Client: The target is a bacterial GIY-YIG domain-containing protein, with this sequence: MVWSLYILRCGDGTLYTGVATDVARRLGEHQAQGPKAAKYVRGRAPLELVHTREVGTRSEALKEEWRIKRLSRAQKEALLLV

The starting antibody Fv is: VH: QVQLQQSGAELAKPGASVNLSCKASGYASTIFAIHWVKQRPGQGLEWIGYILPFMDLTSYNQQFKDKATLTADKSSSTAYMQLSRLTYEDSSVYYCARHAYDEKKYKFLGLVWGTGTTVTVSS VL: DVLMTQIPLSLPVSLGDQASISCRSSQNLLHSNGYPFLEWYLQKPGQSPKLLIYKLSNRASGVPDRFSGSGSGTDFTLKISRVEAEDLGVYYCFQRLPRLSTFGSGTKLEIK

Predicted structure:
């Protein structure tokens, strides 16, 4: 089972980082704006997927998620270019 | 406004290695990826790869995977490319290039290029 | 790997002519979010390449409006409405998909 990291651009311009085994399903859950959507993204539609990549195990993906969440906005934007 | 300063010309023998440098100046000089590009005399551009320094993230054209090694020193805002096991086919101009970025709009604007470093491999 | 085919390889023109340069990729260049990963660069003799067009159709700062980029999916075109002497050189398309980039073979724009 391969975990992927993804980044959403929210309607207020902020960036949200998450991990999932199925990014398309998880994005659909966020876009529905119901109880399965992350608390942070509720009320911040529209949501745009701006980055995704496979990471590996759940543990590796969570470590990468933590690393990405600590980046500055400029660093996140630089990552989105590659 | 980013400026890229590349190291001077290199003359090397077959089988040797060389290290090329690319120093980025201006704001955000250590954040954005640095790409490396080869151009043989009279020939087109060949993408070698990039390094994103703050992530220790590299990606290479498969053709150059065993030829080029990309590294960076964040404290000096300098990226490096080592070319190994040089042959006459490695004689080229080597460019570095970095993303241009509009700080006001958080917007990518393509690549800004250095002036190139000429490597000549001869016996 | 992604192949980028440019046509023509050489394009002789008279000043004031229209010019059209084609680039075809072996793979769709649109990101799942619709981001077009295509750029155009001009390299004048003895100089480093310089950006003309980013994101398929956006002119870089200082690039005259006689330059335009267009296309979809795998087929892309750079047009110059009236060629001037300063436009001469070699034009490259460049795909910048995540983690992998490729230049086209180049199109030399030169005087007849």
């Amino acid at each position: 089972m391969v975990w992927s990291l993804y980044i959403l651009r929210c309607g207020d311009g902020t960036l949200y980082t998450g991990v999932a085994t199925d990014v398309a399903r998880r994005l659909g859950e966020h876009q529905a704006q119901g109880p399965k959507a992350a608390k942070y993204v509720r009320g911040r539609a529209p949501l745009e997927l701006v980055h995704t990549r496979e990471v590996g195990t759940r543990s590796e993906a969570l470590k990468e998620e933590w690393r990405i969440k600590r980046l500055s906005r400029a660093q996140k934007e630089a990552l989105l270019l590659v | 406004q980013v400026q890229l300063q590349q190291s001077g010309a290199e003359l090397a023998k077959p089988g040797a290695s060389v290290n090329l440098s690319c120093k980025a100046s201006g704001y955000a000089s250590t954040i954005f990826a640095i790409h490396w590009v080869k151009q043989r005399p009279g020939q087109g551009l060949e993408w070698i790869g990039y390094i994103l320094p703050f992530m220790d993230l590299t990606s290479y054209n498969q053709q150059f995977k065993d030829k080029a090694t990309l590294t960076a020193d964040k404290s000096s805002s300098t990226a490096y490319m080592q070319l190994s096991r040089l042959t006459y086919e490695d004689s080229s101009v080597y460019y570095c290039a970095r993303h241009a970025y509009d700080e006001k709009k958080y917007k990518f604007l393509g690549l800004v290029w250095g002036t190139g470093t000429t490597v000549t491999v001869s016996s | 790997d992604v192949l980028m085919t440019q046509i023509p390889l050489s394009l002789p023109v008279s000043l004031g002519d229209q010019a059209s340069i084609s680039c075809r990729s072996s793979q769709n260049l649109l990101h799942s979010n619709g981001y077009p990963f295509l750029e155009w660069y001009l390299q004048k003799p003895g100089q480093s390449p310089k950006l003309l067009i980013y994101k398929l159709s956006n002119r870089a700062s200082g690039v005259p409006d006689r330059f335009s980029g267009s296309g979809s999916g795998t087929d892309f075109t750079l047009k110059i409405s009236r060629v001037e002497a300063e436009d001469l050189g070699v034009y490259y398309c460049f795909q910048r998909l995540p983690r992998l980039s490729t230049f086209g073979s180049g199109t030399k724009l030169e005087i007849k």

Consultant: All structures and binding effects here are predictions from computer-modelled interfaces, not measurements.

Client: Numbering sequentially along each chain, the first round is heavy L57E. What does it do?

Consultant: Heavy Leu57, in CDR-H2, only grazes the target's Leu79 and Val82. The change brings a predicted gain and becomes the current lead. Glu57 forms a salt bridge with target Arg53, which probably outweighs light Arg99 now lying near that same positive charge.

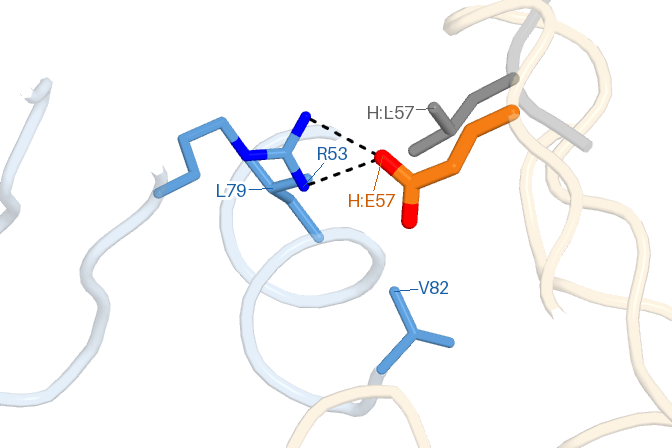
Heavy L57E near target Arg53, Leu79 and Val82, with the old side chain gray, the new one orange and target residues blue. Here and below, any dashes link polar atoms that lie close in one sampled model; the description keeps to bonds found in a majority of the models.

Client: What about heavy A28G?

Consultant: Ala28, in CDR-H1, has no lasting contact with the target. Predicted binding is essentially unchanged, so the current lead keeps alanine. Glycine makes no contact either, and the methyl group seems to matter little.

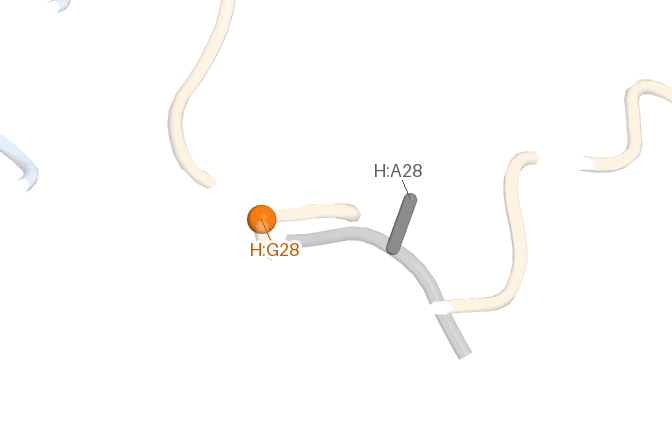
Heavy A28G, with no target residue close enough to draw.

Client: And heavy M55F?

Consultant: Met55, in CDR-H2, rests against target Arg67 and Ile68. This variant scores above the current lead and replaces it. The antibody settles differently, with Phe55 against target His51, Arg53, Ile68 and Leu79. A broad, rigid ring plausibly fills this space between strand and helices better than flexible methionine. Heavy Phe54 gains a backbone hydrogen bond to target Arg67, and heavy Ala33 reaches target Val82, though some contacts with target Ala74, Gln75 and Glu77 go.

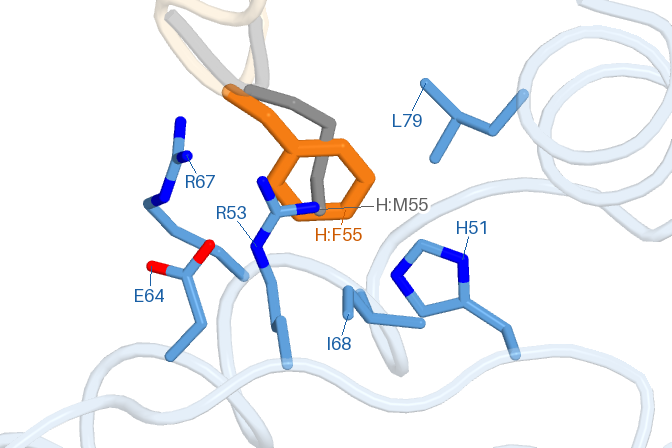
Heavy M55F near target His51, Arg53, Arg67, Ile68 and Leu79, with the old binder laid onto the new pose.

Client: How does heavy H99I fare?

Consultant: His99, in CDR-H3, lies against target Leu81 and hydrogen-bonds to its backbone. The predicted loss is large. Isoleucine cannot make that bond and hardly reaches Leu81. The binder moves, and heavy Phe54 loses its packing with target Arg67 and Ile68. Histidine's polar ring probably helps hold the arrangement in place.

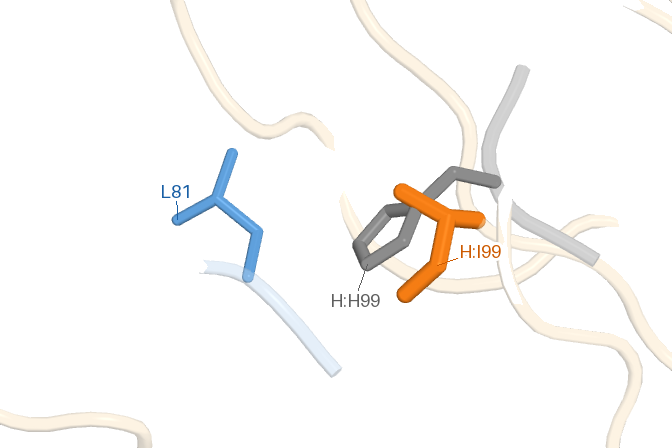
Heavy H99I beside target Leu81.

Client: What happens with heavy F108Y?

Consultant: Phe108, also in CDR-H3, touches target Ala74, Glu77, Ala78 and Leu81. The variant ranks lower than the current lead. Tyrosine retains only Leu81, and heavy His99 loses its backbone bond to that residue. With these neighbors, the added hydroxyl may keep the ring from sitting as closely against the helix.

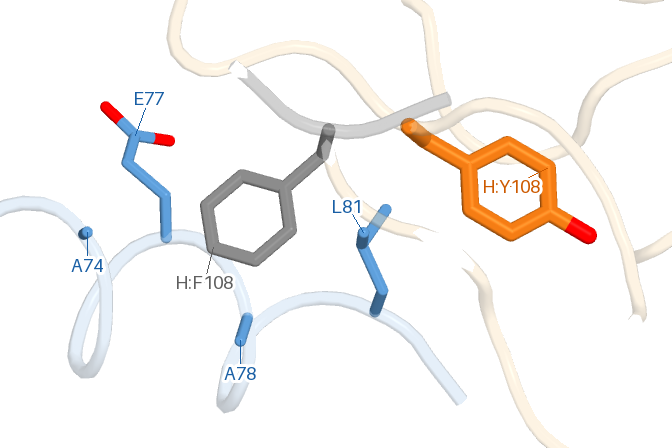
Heavy F108Y near target Ala74, Glu77, Ala78 and Leu81.

Client: Suppose the change is heavy F54L.

Consultant: Phe54, in CDR-H2, nestles among target Arg67, Ile68, Leu71 and Leu79, with its backbone bond to Arg67. Predicted binding is sharply reduced. The binder repositions, leaving leucine against target Gln75 instead. Being hydrophobic is apparently not enough: this patch seems to need the ring's size and shape.

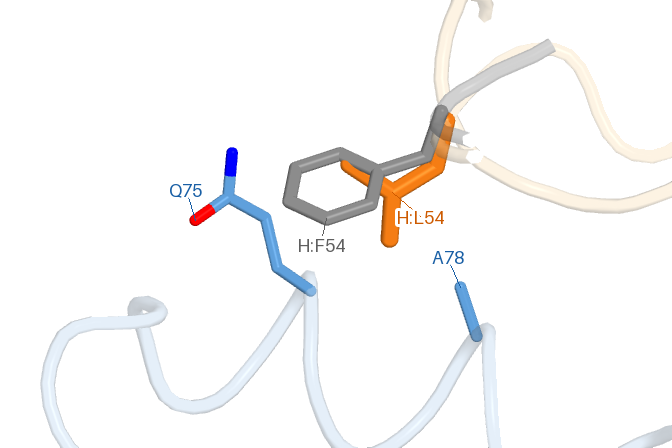
Heavy F54L near target Gln75 and Ala78, with the old binder laid onto the new pose.

Client: Where does heavy L52G come out?

Consultant: Leu52, in the same loop, sits against target Leu79. The change is predicted to be severely damaging, and no reliable binding arrangement emerges. Glycine removes a hydrophobic side chain and may loosen the loop carrying heavy Phe54 and Phe55.

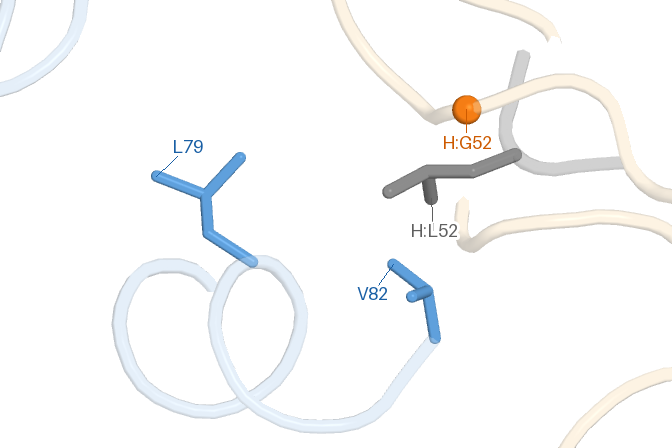
Heavy L52G near target Leu79 and Val82.

Client: And heavy Y27G?

Consultant: Tyr27, in CDR-H1, hydrogen-bonds to target Gln75. The variant scores far below the current lead. Glycine offers no lasting contact, and as the antibody shifts, heavy Ile31 leaves target Leu79 and heavy Phe54 loses its backbone bond. Tyrosine may support the loop's shape as well as touching the target.

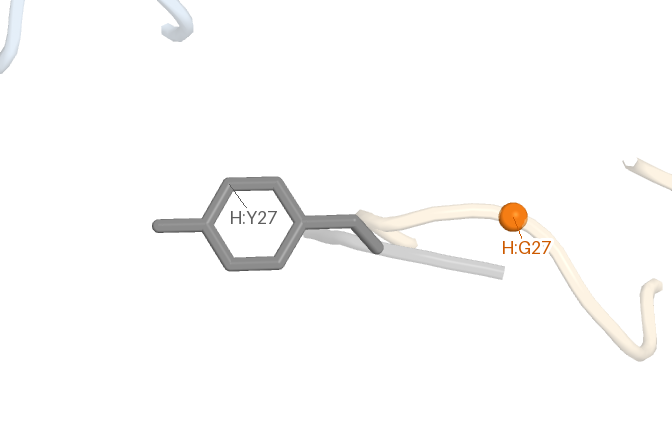
Heavy Y27G, with the old binder laid onto the new pose and no target residue near enough to show.

Client: This round combines heavy H99I with light Y35K and L38F. What follows?

Consultant: Heavy His99 has its packing and backbone bond with target Leu81. In CDR-L1, light Tyr35 also touches Leu81, while light Leu38 has no regular target partner. Together they give a large predicted loss. Ile99 touches Leu81 without the bond, neither new light residue engages the target, and the binder moves. H99I alone could account for this, so the light changes cannot be judged separately.

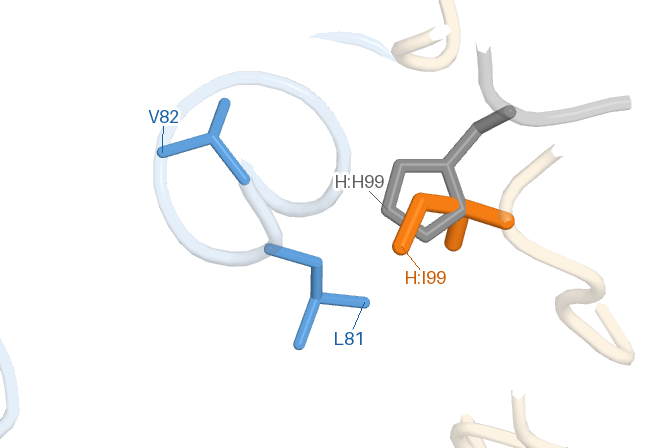
Heavy H99I, from the combined variant, near target Leu81 and Val82.

Client: What does heavy E57W do?

Consultant: Glu57 supplies the salt bridge to target Arg53. With tryptophan, the design ranks much lower. The ring lies against target Arg53 and Leu79 but offers no opposite charge, and heavy Phe54 loses touch with target Ile68 and Leu79. Charge pairing appears more useful here than bulk.

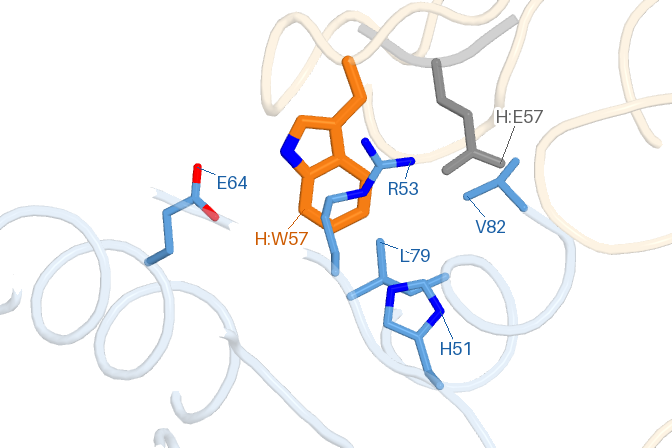
Heavy E57W near target His51, Arg53, Glu64, Leu79 and Val82.

Client: How about heavy Y106S, F108Y and L111Y together?

Consultant: All are in CDR-H3. Tyr106 and Leu111 have no persistent target contacts in the current lead, while Phe108 covers target Ala74, Glu77, Ala78 and Leu81. Predicted binding is improved, and all three changes carry forward. Ser106 makes no lasting contact and Tyr108 keeps only Leu81, but Tyr111 hydrogen-bonds to the backbone of target Val82. Heavy His35 now touches Val82 too, and heavy His99 switches its backbone bond from target Leu81 to Ala78. A closer hold on the target's C-terminal end is a plausible reason. No single change can take the credit, though, and F108Y alone was a predicted loss.

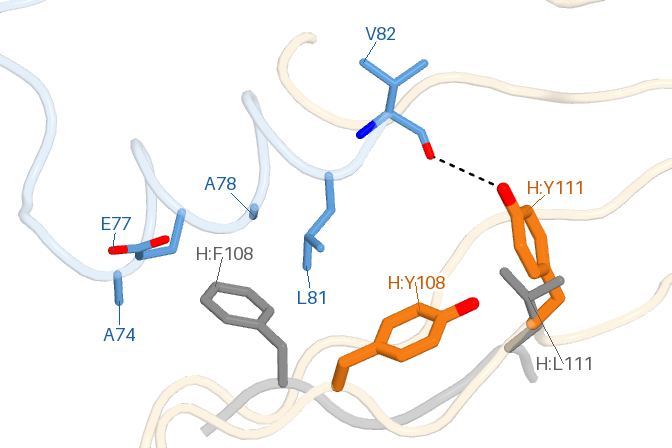
Heavy F108Y and L111Y near target Ala74, Glu77, Ala78, Leu81 and Val82.

Client: From there, what about heavy H99E?

Consultant: His99 now contacts target Ala78, Leu81 and Val82, bonding to the Ala78 backbone. Predicted binding is greatly reduced. Glutamate keeps only Leu81, while heavy Ala33 and His35 lose target Val82. Like isoleucine, charged glutamate has no side-chain hydrogen to donate to a backbone carbonyl, which may explain both results.

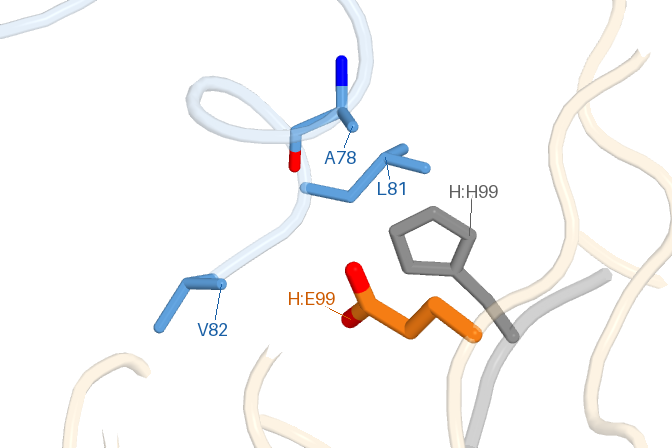
Heavy H99E near target Ala78, Leu81 and Val82.

Client: And heavy F54Y, E57A and Y111H as a set?

Consultant: Phe54 occupies the patch around target Ile68 and Leu79, Glu57 pairs with target Arg53, and Tyr111 bonds to the target's Val82 backbone. The set scores well below the current lead, a large drop. Tyr54 adds a bond to the target's Arg67 backbone but loses Ile68 and Leu79. Ala57 cannot form the salt bridge, and His111 no longer engages the target. Any of these losses could contribute.

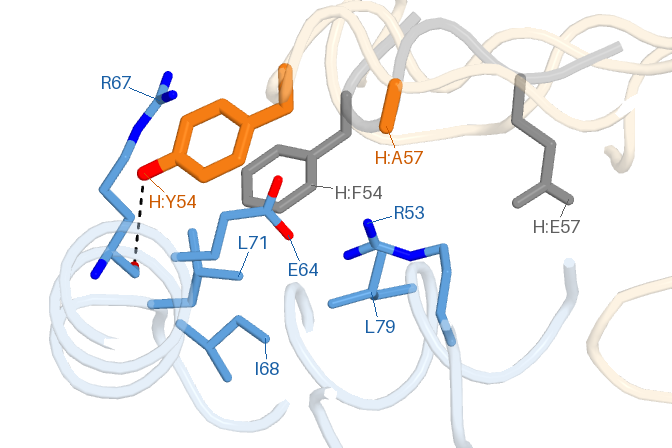
Heavy F54Y and E57A near target Arg53, Arg67, Ile68, Leu71 and Leu79.

Client: What comes of heavy F55I and E57Y with light S32L?

Consultant: Heavy Phe55 meets target His51, Arg53, Ile68 and Leu79, heavy Glu57 pairs with Arg53, and light Ser32, in CDR-L1, just brushes target Glu48. The combination is predicted to be highly damaging. The complex is too uncertain to assign contacts. Removing both the ring and the negative charge is a likely cause, but the effects cannot be separated.

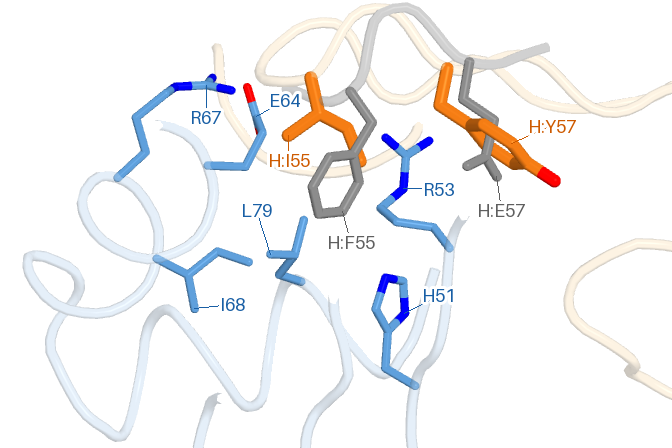
Heavy F55I and E57Y near target His51, Arg53, Ile68 and Leu79, with the variant laid onto the earlier design's pose.

Client: And heavy F54E?

Consultant: Phe54 still lies among target Arg67, Ile68, Leu71 and Leu79, keeping its backbone bond. The variant ranks far lower, and its placement on the target is unresolved. Despite the nearby arginine, a short charged side chain probably suits this largely hydrophobic patch poorly.

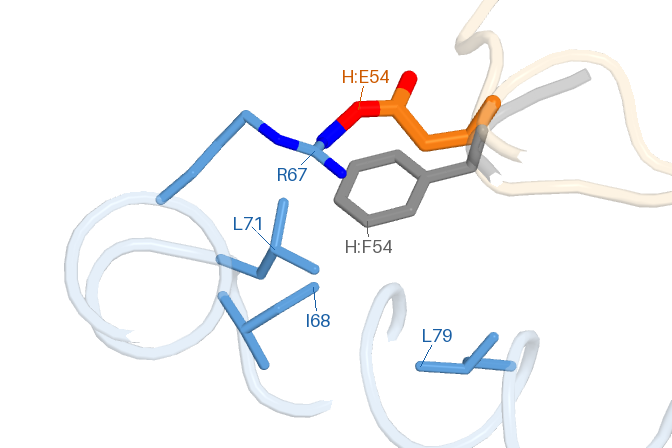
Heavy F54E near target Arg67, Ile68, Leu71 and Leu79.

Client: Which design comes out best overall?

Consultant: The one carrying heavy M55F, L57E, Y106S, F108Y and L111Y, with the light chain unchanged. It ranks far above the start, and its interface is predicted with confidence. Its sequence is: VH: QVQLQQSGAELAKPGASVNLSCKASGYASTIFAIHWVKQRPGQGLEWIGYILPFFDETSYNQQFKDKATLTADKSSSTAYMQLSRLTYEDSSVYYCARHAYDEKKSKYLGYVWGTGTTVTVSS VL: DVLMTQIPLSLPVSLGDQASISCRSSQNLLHSNGYPFLEWYLQKPGQSPKLLIYKLSNRASGVPDRFSGSGSGTDFTLKISRVEAEDLGVYYCFQRLPRLSTFGSGTKLEIK

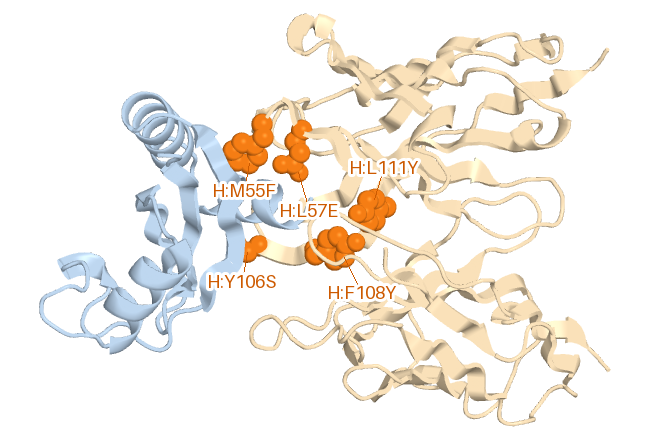
The final complex, with the target pale blue, the binder pale orange and side chains that differ from the start as orange spheres.

Client: So what does this target want from a binder?

Consultant: The predictions favor hydrophobic cover for target Ile68, Leu71 and Leu79, supplied by phenylalanines at heavy 54 and 55 with leucine at heavy 52. Beside them, target Arg53 favors a negative partner, heavy Glu57.

At the target's C-terminal end, they favor side chains that donate hydrogen bonds to the backbone of Ala78, Leu81 and Val82. Heavy His99 has the clearest support, joined in the final model by heavy His35, heavy Tyr111 and light Arg96. Heavy Tyr101 and Tyr108 add aromatic cover over Leu81, although Tyr108 is supported only in combination with Ser106 and Tyr111.

The predictions argue against glycine at heavy 27 or 52, a smaller or charged residue at heavy 54, trading the charge at heavy 57 for bulk, and replacing heavy His99 with a side chain that cannot donate a hydrogen bond.